The binder covers a stretch of the target made mostly of β-strands and the loops between them. Small and aliphatic side chains line much of this surface, leaving backbone groups within reach, and arginines add positive charge nearby. The target is a BON domain-containing protein from Motilibacter, possibly a single domain of it, and the binder is a 71-residue miniprotein.

Target sequence: MSNWLTTARGNLVNLEQCVSIYVEQVPSDGAWGLRAEVVAGPANTVLGLGRFADEASARLALDAVRKRVAGLTSAHLDLRDEPSNW

Starting binder sequence: SDYVDVIVPGGLSEEELLRAAERELRRRGLSDRDLRLRFDPQIGLFIAENDDVTVYIADSFDGALLRIVPN

Modelled complex:
């Protein structure tokens, strides 16, 4: 019920309401993004959850999301924290 | 089910996003009323709305989507 994530901008997102969550390189500057497809009124759209300097960091964040959704971790996932705290 | 998507620069502040949404609504003749901003934590979006329209605001680091949905 309470699979929530605090995004890098400090906003809450309900992970159970995301259509998909994925890693993608940001075309404009080469950073790596953790992104979610969400429902925004009549259609889906893409939301940025976190921005990372390299692919490995973005994939660690995605792995943390997987663990939280699977119930393997119980602490609140906050992408503003250092990765060691995810 | 009719809506308009507008792309603006990413990383804008809440106030800048609200002003951008208001500007686009006036330009398109959809509303000249002020918008009220709220955050919907269920989907992680800001929503700017008034009696005439609902605007979904989705920030993606290299751009932000303003989805204008007439009420």
């Amino acid at each position: 019920m309470s699979n929530w994530l605090t995004t890098a901008r400090g906003n809450l997102v309900n992970l159970e309401q995301c259509v998909s969550i994925y890693v993608e390189q940001v075309p404009s500057d080469g950073a790596w993004g953790l992104r979610a497809e969400v429902v925004a009124g009549p259609a889906n759209t893409v939301l940025g959850l976190g921005r990372f300097a390299d692919e490995a960091s973005a994939r660690l964040a995605l792995d943390a999301v997987r663990k939280r959704v699977a119930g393997l971790t119980s602490a609140h996932l906050d992408l503003r924290d250092e990765p060691s705290n995810w | 089910s009719d809506y308009v998507d507008v792309i603006v620069p990413g990383g804008l502040s809440e106030e800048e996003l609200l002003r951008a949404a208001e500007r686009e609504l006036r330009r398109r003749g959809l509303s000249d009323r002020d918008l009220r901003l709220r955050f919907d934590p269920q989907i992680g979006l800001f929503i700017a709305e008034n009696d005439d329209v609902t605007v979904y605001i989705a920030d993606s680091f290299d751009g932000a989507l303003l989805r204008i949905v007439p009420n």

All structures here are predicted, and each verdict on binding is a model's judgment of the interface, not a measurement.

At the start, binder Y3, Y56, R67 and V69 gather around the target segment from A40 to N44, and binder L45 lies against target A40 and L47. Binder F39 and P41 meet target W4, N11, L12 and N14. Binder D59 and D62 form salt bridges with target R9 and R35, respectively, while binder F61 covers target G48 to R51. Each trial makes one or two swaps in the working design, the best binder so far.

The first trial, Y3D, is computed to be strongly unfavorable. The binder's loop tyrosine rests against target P42 and A43, and with aspartate the model cannot place the binder reliably. A short, charged side chain is probably a poor substitute for a ring over these nonpolar residues.

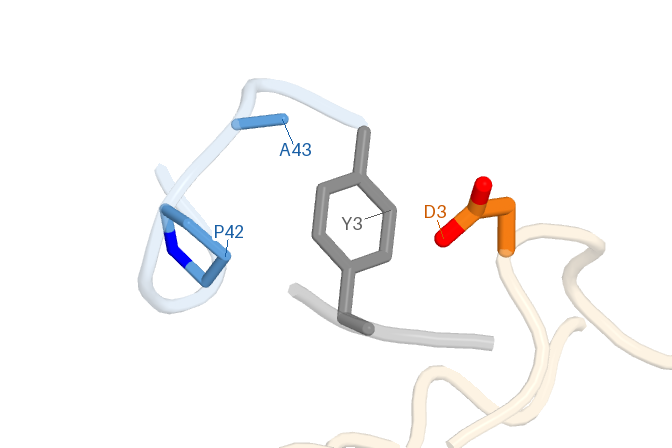
Y3D is overlaid on the earlier pose beside target P42 and A43, with the old side chain gray, the new one orange and target residues blue. These views use one predicted model apiece and draw its polar contacts as dashes; the description keeps to bonds found in a majority of the models.

With Q42S, predicted binding is essentially unchanged. Glutamine and serine both only graze target W4, N14 and Q17, so shortening this loop side chain seems to give up little. The working design keeps Q42.

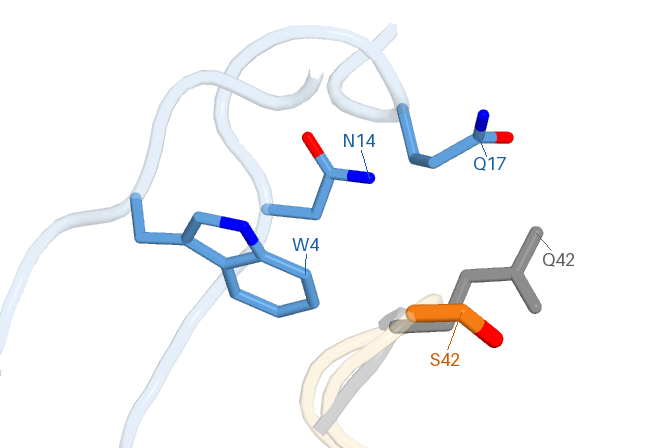
Q42S is shown with target W4, N14 and Q17.

D59Y comes out about level in the prediction and is not adopted. The binder's strand aspartate has a salt bridge to target R9 and a backbone hydrogen bond to G48. Tyrosine has neither, but lies against R9 and N11. Binder F61 also gains contact with target V26, G33 and R35, while the salt bridge from binder D62 disappears. The added packing may offset the lost polar interactions.

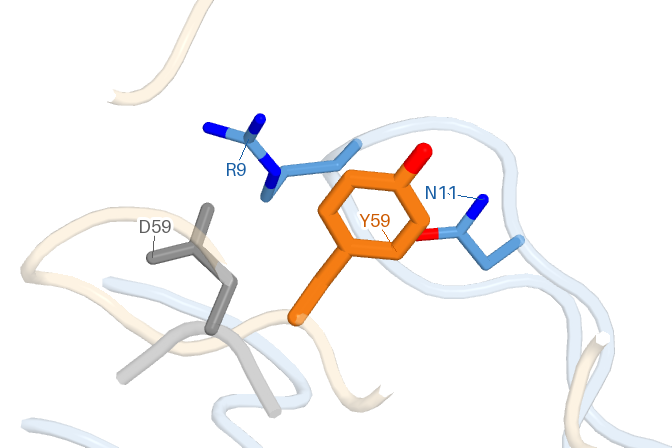
D59Y is shown with target R9 and N11.

Together, L45N and A58W fall far behind in the prediction, with no trustworthy arrangement of the complex. Binder L45 offers a nonpolar surface to target A40 and L47, and A58 sits just at the edge of contact with T45, V46 and L47. Asparagine's polarity or tryptophan's bulk could be responsible, and the pair cannot tell us which.

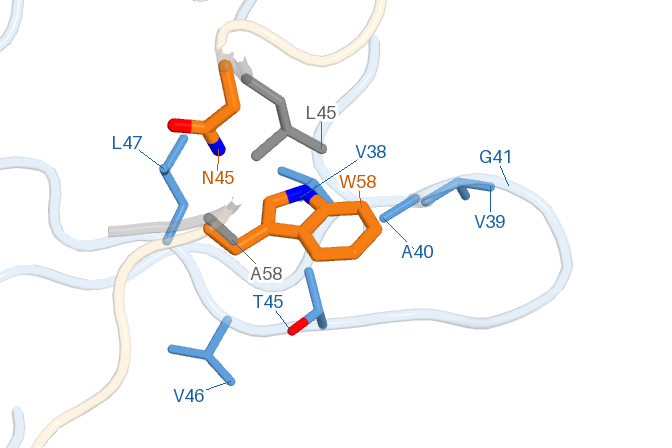
A58W and L45N are overlaid on the earlier pose near target V38 to G41 and T45 to L47.

The calculation disfavors L45F with F61Y. Phenylalanine at binder position 45 keeps target A40 but loses L47. Tyrosine at 61 keeps G50 and R51 but loses G48 and L49. The backbone hydrogen bond between binder P41 and target N14 also goes. Both larger side chains appear to fit less closely, though neither can be blamed alone.

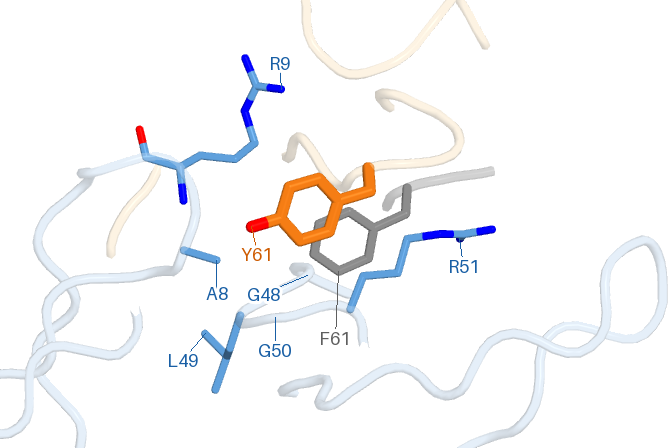
F61Y is shown with target A8, R9 and G48 to R51.

D62E improves predicted binding and enters the working design. Like aspartate, the glutamate in this binder loop touches target V26 and forms a salt bridge with R35. Neighboring F61 gains contact with target G33 and R35, while binder L65 leaves T45. The extra methylene may let the charges pair while the loop settles more comfortably.

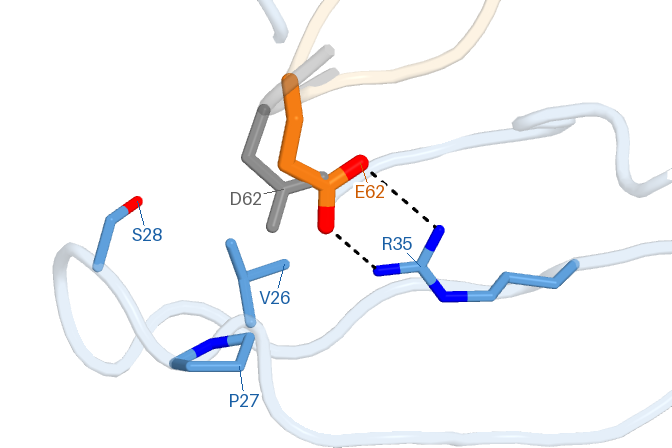
D62E is shown with target V26, P27, S28 and R35.

A58H is strongly disfavored by the calculation. Where alanine hardly reaches the target, histidine contacts T45 and L47 and hydrogen-bonds to T45 and the backbone of V46. Elsewhere, however, binder P41 and Q42 lose their hydrogen bonds to target N14, and binder R67 slips off P42. The ring seems to win its local contacts by displacing the rest of the binder.

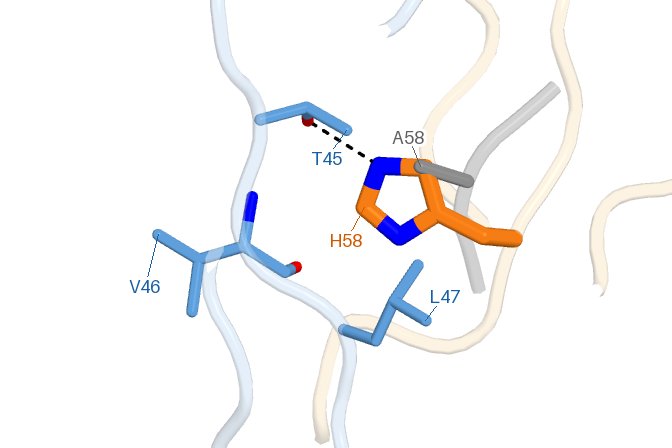
A58H is shown with target T45, V46 and L47.

Combining G10Q and L45W greatly reduces predicted binding. The binder's new loop glutamine rests against target R9, which glycine only skims, and tryptophan trades L47 for V38 while keeping A40. Binder F39 loses target N11 and L12, and the backbone bond from P41 to target N14 breaks. The bulky indole may push that region away, but replacing a flexible glycine could also contribute.

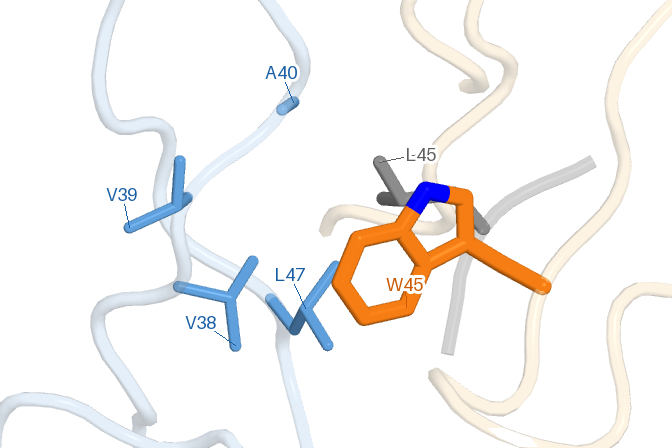
L45W is shown with target V38, V39, A40 and L47.

For R67L, the prediction is highly unfavorable. From its binder strand, arginine hydrogen-bonds to the backbone of target A40, A43 and N44 and lies against P42 and A43. Leucine touches A40 and P42, but its side chain cannot donate hydrogen bonds. A guanidinium group can engage several carbonyl oxygens at once, and nonpolar contact apparently does not replace that.

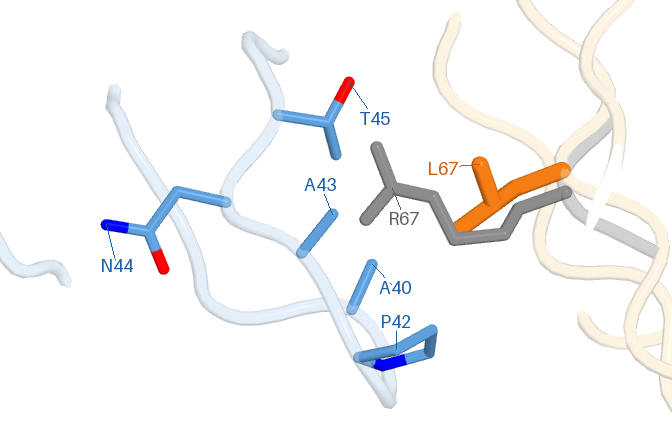
R67L is shown with target A40 and P42 to T45.

A58F comes out far behind in the prediction, and the binder's position becomes uncertain. With no reliable contacts to inspect, the best clue is the earlier histidine result. Both polar and nonpolar rings fare badly alone here, suggesting too little room beside target T45, V46 and L47.

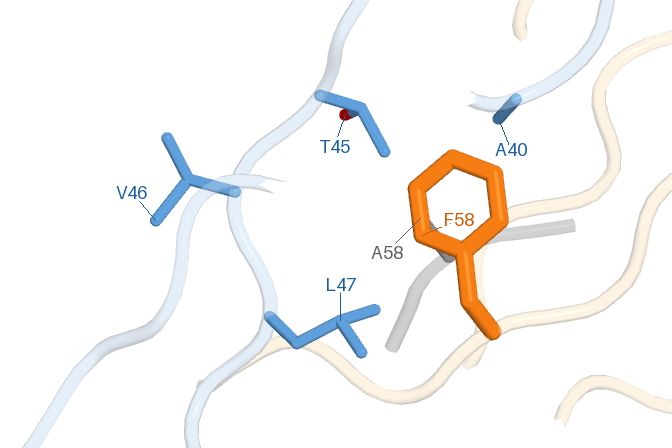
A58F is shown with target A40, T45, V46 and L47.

I43V paired with R67I sharply reduces predicted binding and yields no dependable model of the complex. Binder I43 is a loop residue only loosely touching target V38, V39 and L47. Isoleucine at 67, like leucine, cannot supply arginine's hydrogen bonds, which makes it the likelier cause, although this trial does not separate the swaps.

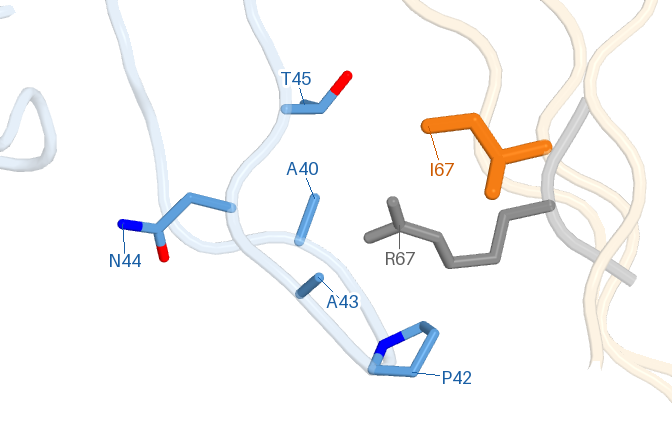
R67I is shown with target A40 and P42 to T45.

F39Y paired with I43V is computed to be strongly favorable, and both swaps join the working design. On its binder strand, tyrosine retains phenylalanine's contacts with target N11 and L12 and adds a hydrogen bond to the L12 backbone. Valine remains as peripheral as isoleucine. Binder P41 gains contact with target L12, while binder L45 loses L47. The new hydroxyl is a plausible source of the gain, but the benefit can be assigned only to the pair.

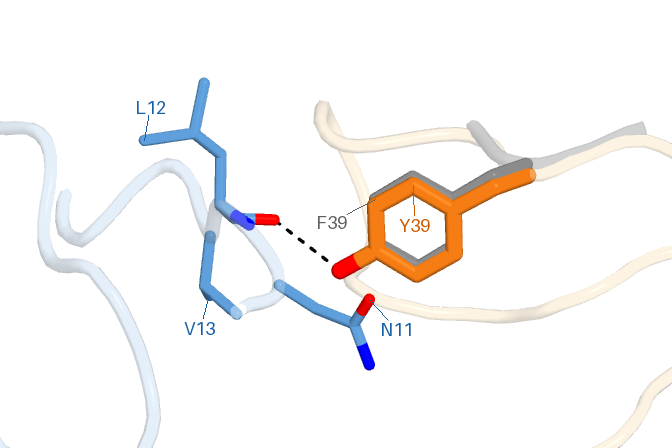
F39Y is shown with target N11, L12 and V13.

The calculation weighs heavily against A58E with R67N, and finds no convincing placement for the binder. Glutamate brings size and charge into the apparently tight space by target T45 to L47. Asparagine can donate hydrogen bonds, but is probably too short to reach the backbone as arginine does. Either swap could account for the result.

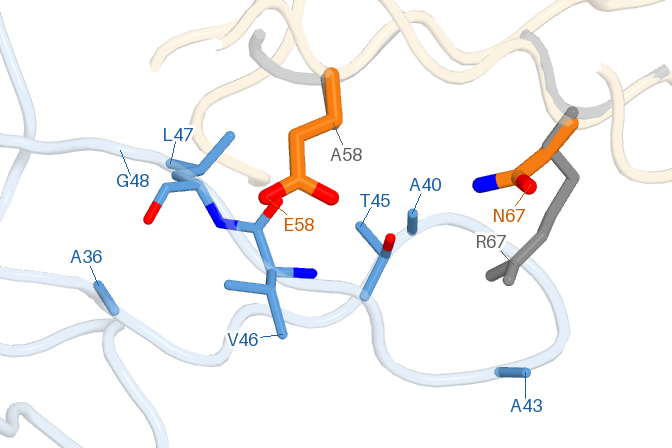
R67N and A58E are overlaid on the earlier pose near target A36, A40, A43 and T45 to G48.

Predicted binding drops steeply with Y3M and Y39M. Methionine at binder position 3 still covers target P42 and A43, but at 39 it merely brushes L12, losing N11 and the hydrogen bond. Binder P41 loses target W4, L12 and N14, and binder Q42 and V43 take over bonding to N14. This rearrangement points toward position 39, without clearing the other swap.

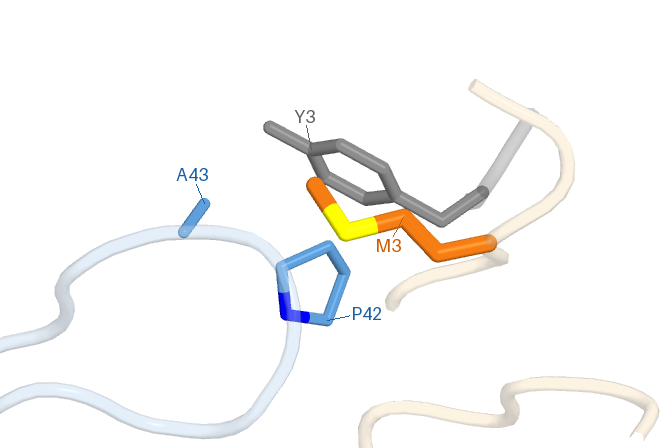
Y3M is shown with target P42 and A43.

S60Q comes out ahead in the prediction and is carried forward. The binder's loop serine makes only glancing contact with target R35 and V46 to G48. Glutamine lies against V46 and hydrogen-bonds to its backbone, while binder Q42 loses contact with target W4. The longer side chain probably bridges a gap that serine leaves open.

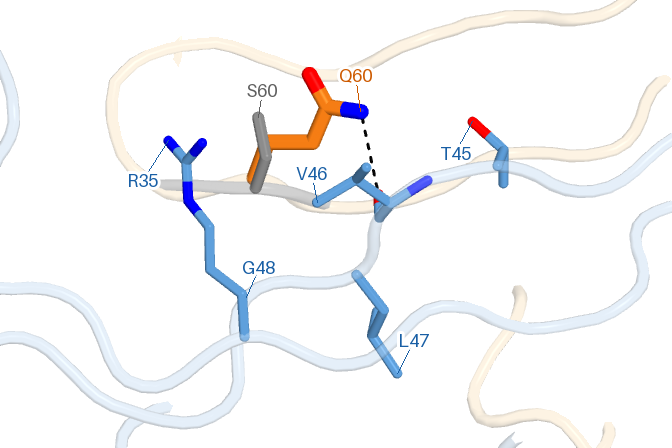
S60Q is shown with target R35 and T45 to G48.

F61I makes little difference to predicted binding, so phenylalanine stays. In the working design its ring spreads over target A8, R9 and G48 to R51, and its backbone hydrogen-bonds to R9. Isoleucine keeps that bond and contact with G48 and R51. The ring's broader coverage seems dispensable.

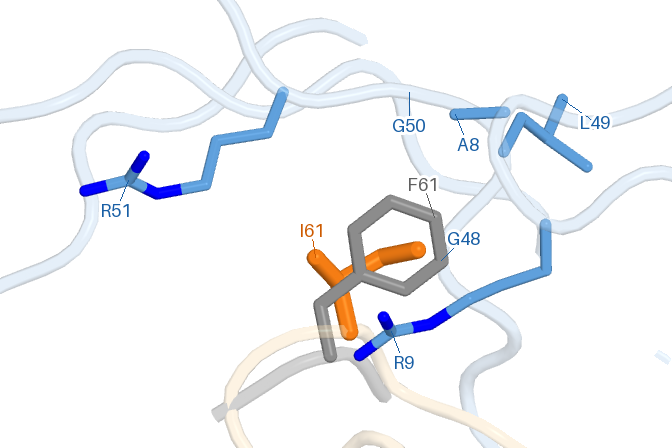
F61I is shown with target A8, R9 and G48 to R51.

D59G is computed to be unfavorable and is set aside. Glycine preserves the backbone hydrogen bond to target G48 but gives up the salt bridge and packing with R9. Binder F61 also shifts from target A8 and R9 toward G33 and R35. Since tyrosine was tolerated at 59 in an earlier design, the cost may lie in having no side chain against R9, or in a looser strand, more than in the missing charge.

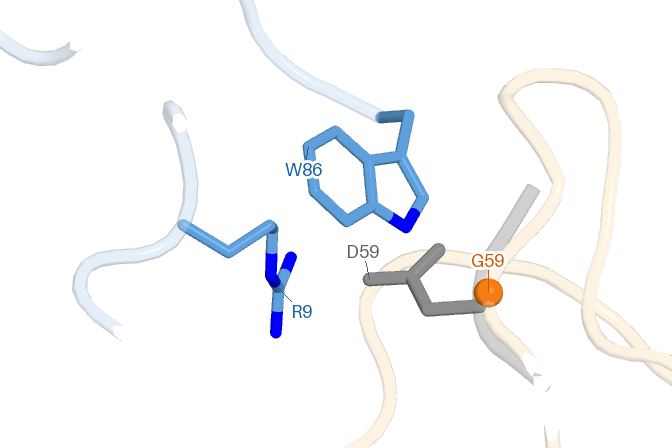
D59G is shown with target R9 and W86.

The best design overall carries F39Y, I43V, S60Q and D62E. It comes out far ahead of the start in the prediction, with a confidently modelled interface.

Final binder sequence: SDYVDVIVPGGLSEEELLRAAERELRRRGLSDRDLRLRYDPQVGLFIAENDDVTVYIADQFEGALLRIVPN

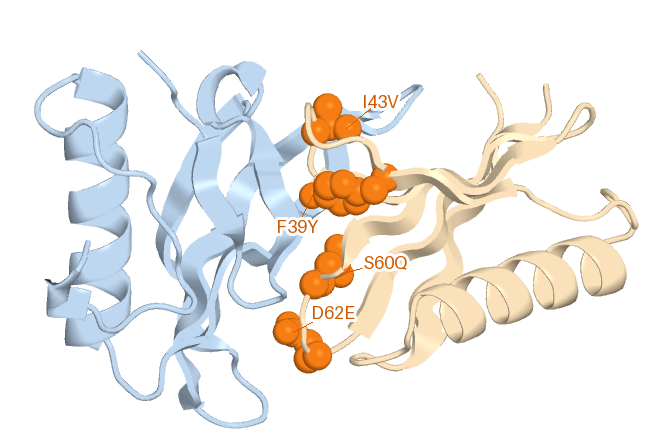
The final complex is shown with the target pale blue, the binder pale orange and side chains that differ from the start as orange spheres.

For this target, the predictions favor side chains that reach its exposed backbone. At binder position 67 that means arginine, bonding to target A40, A43 and N44. At 60 it means glutamine, bonding to V46, and at 39 tyrosine, bonding to L12, a preference seen in company with valine at 43. The backbone bond from binder P41 to target N14 also looks worth preserving, since the variants modelled without it all fall behind.

Around these bonds, the predictions favor tyrosine over aspartate at binder position 3, against target P42 and A43, and glutamate over aspartate at 62, opposite target R35. Position 59 appears to need a side chain against target R9, with aspartate or tyrosine serving. Leucine is the safest choice at 45, although its alternatives appear only in paired swaps. There is more latitude at 42, which accepts serine, and at 61, which accepts isoleucine. The clearest things to avoid are bulk in place of alanine at 58, loss of arginine at 67, and new local contacts that pull the binder away from the target elsewhere.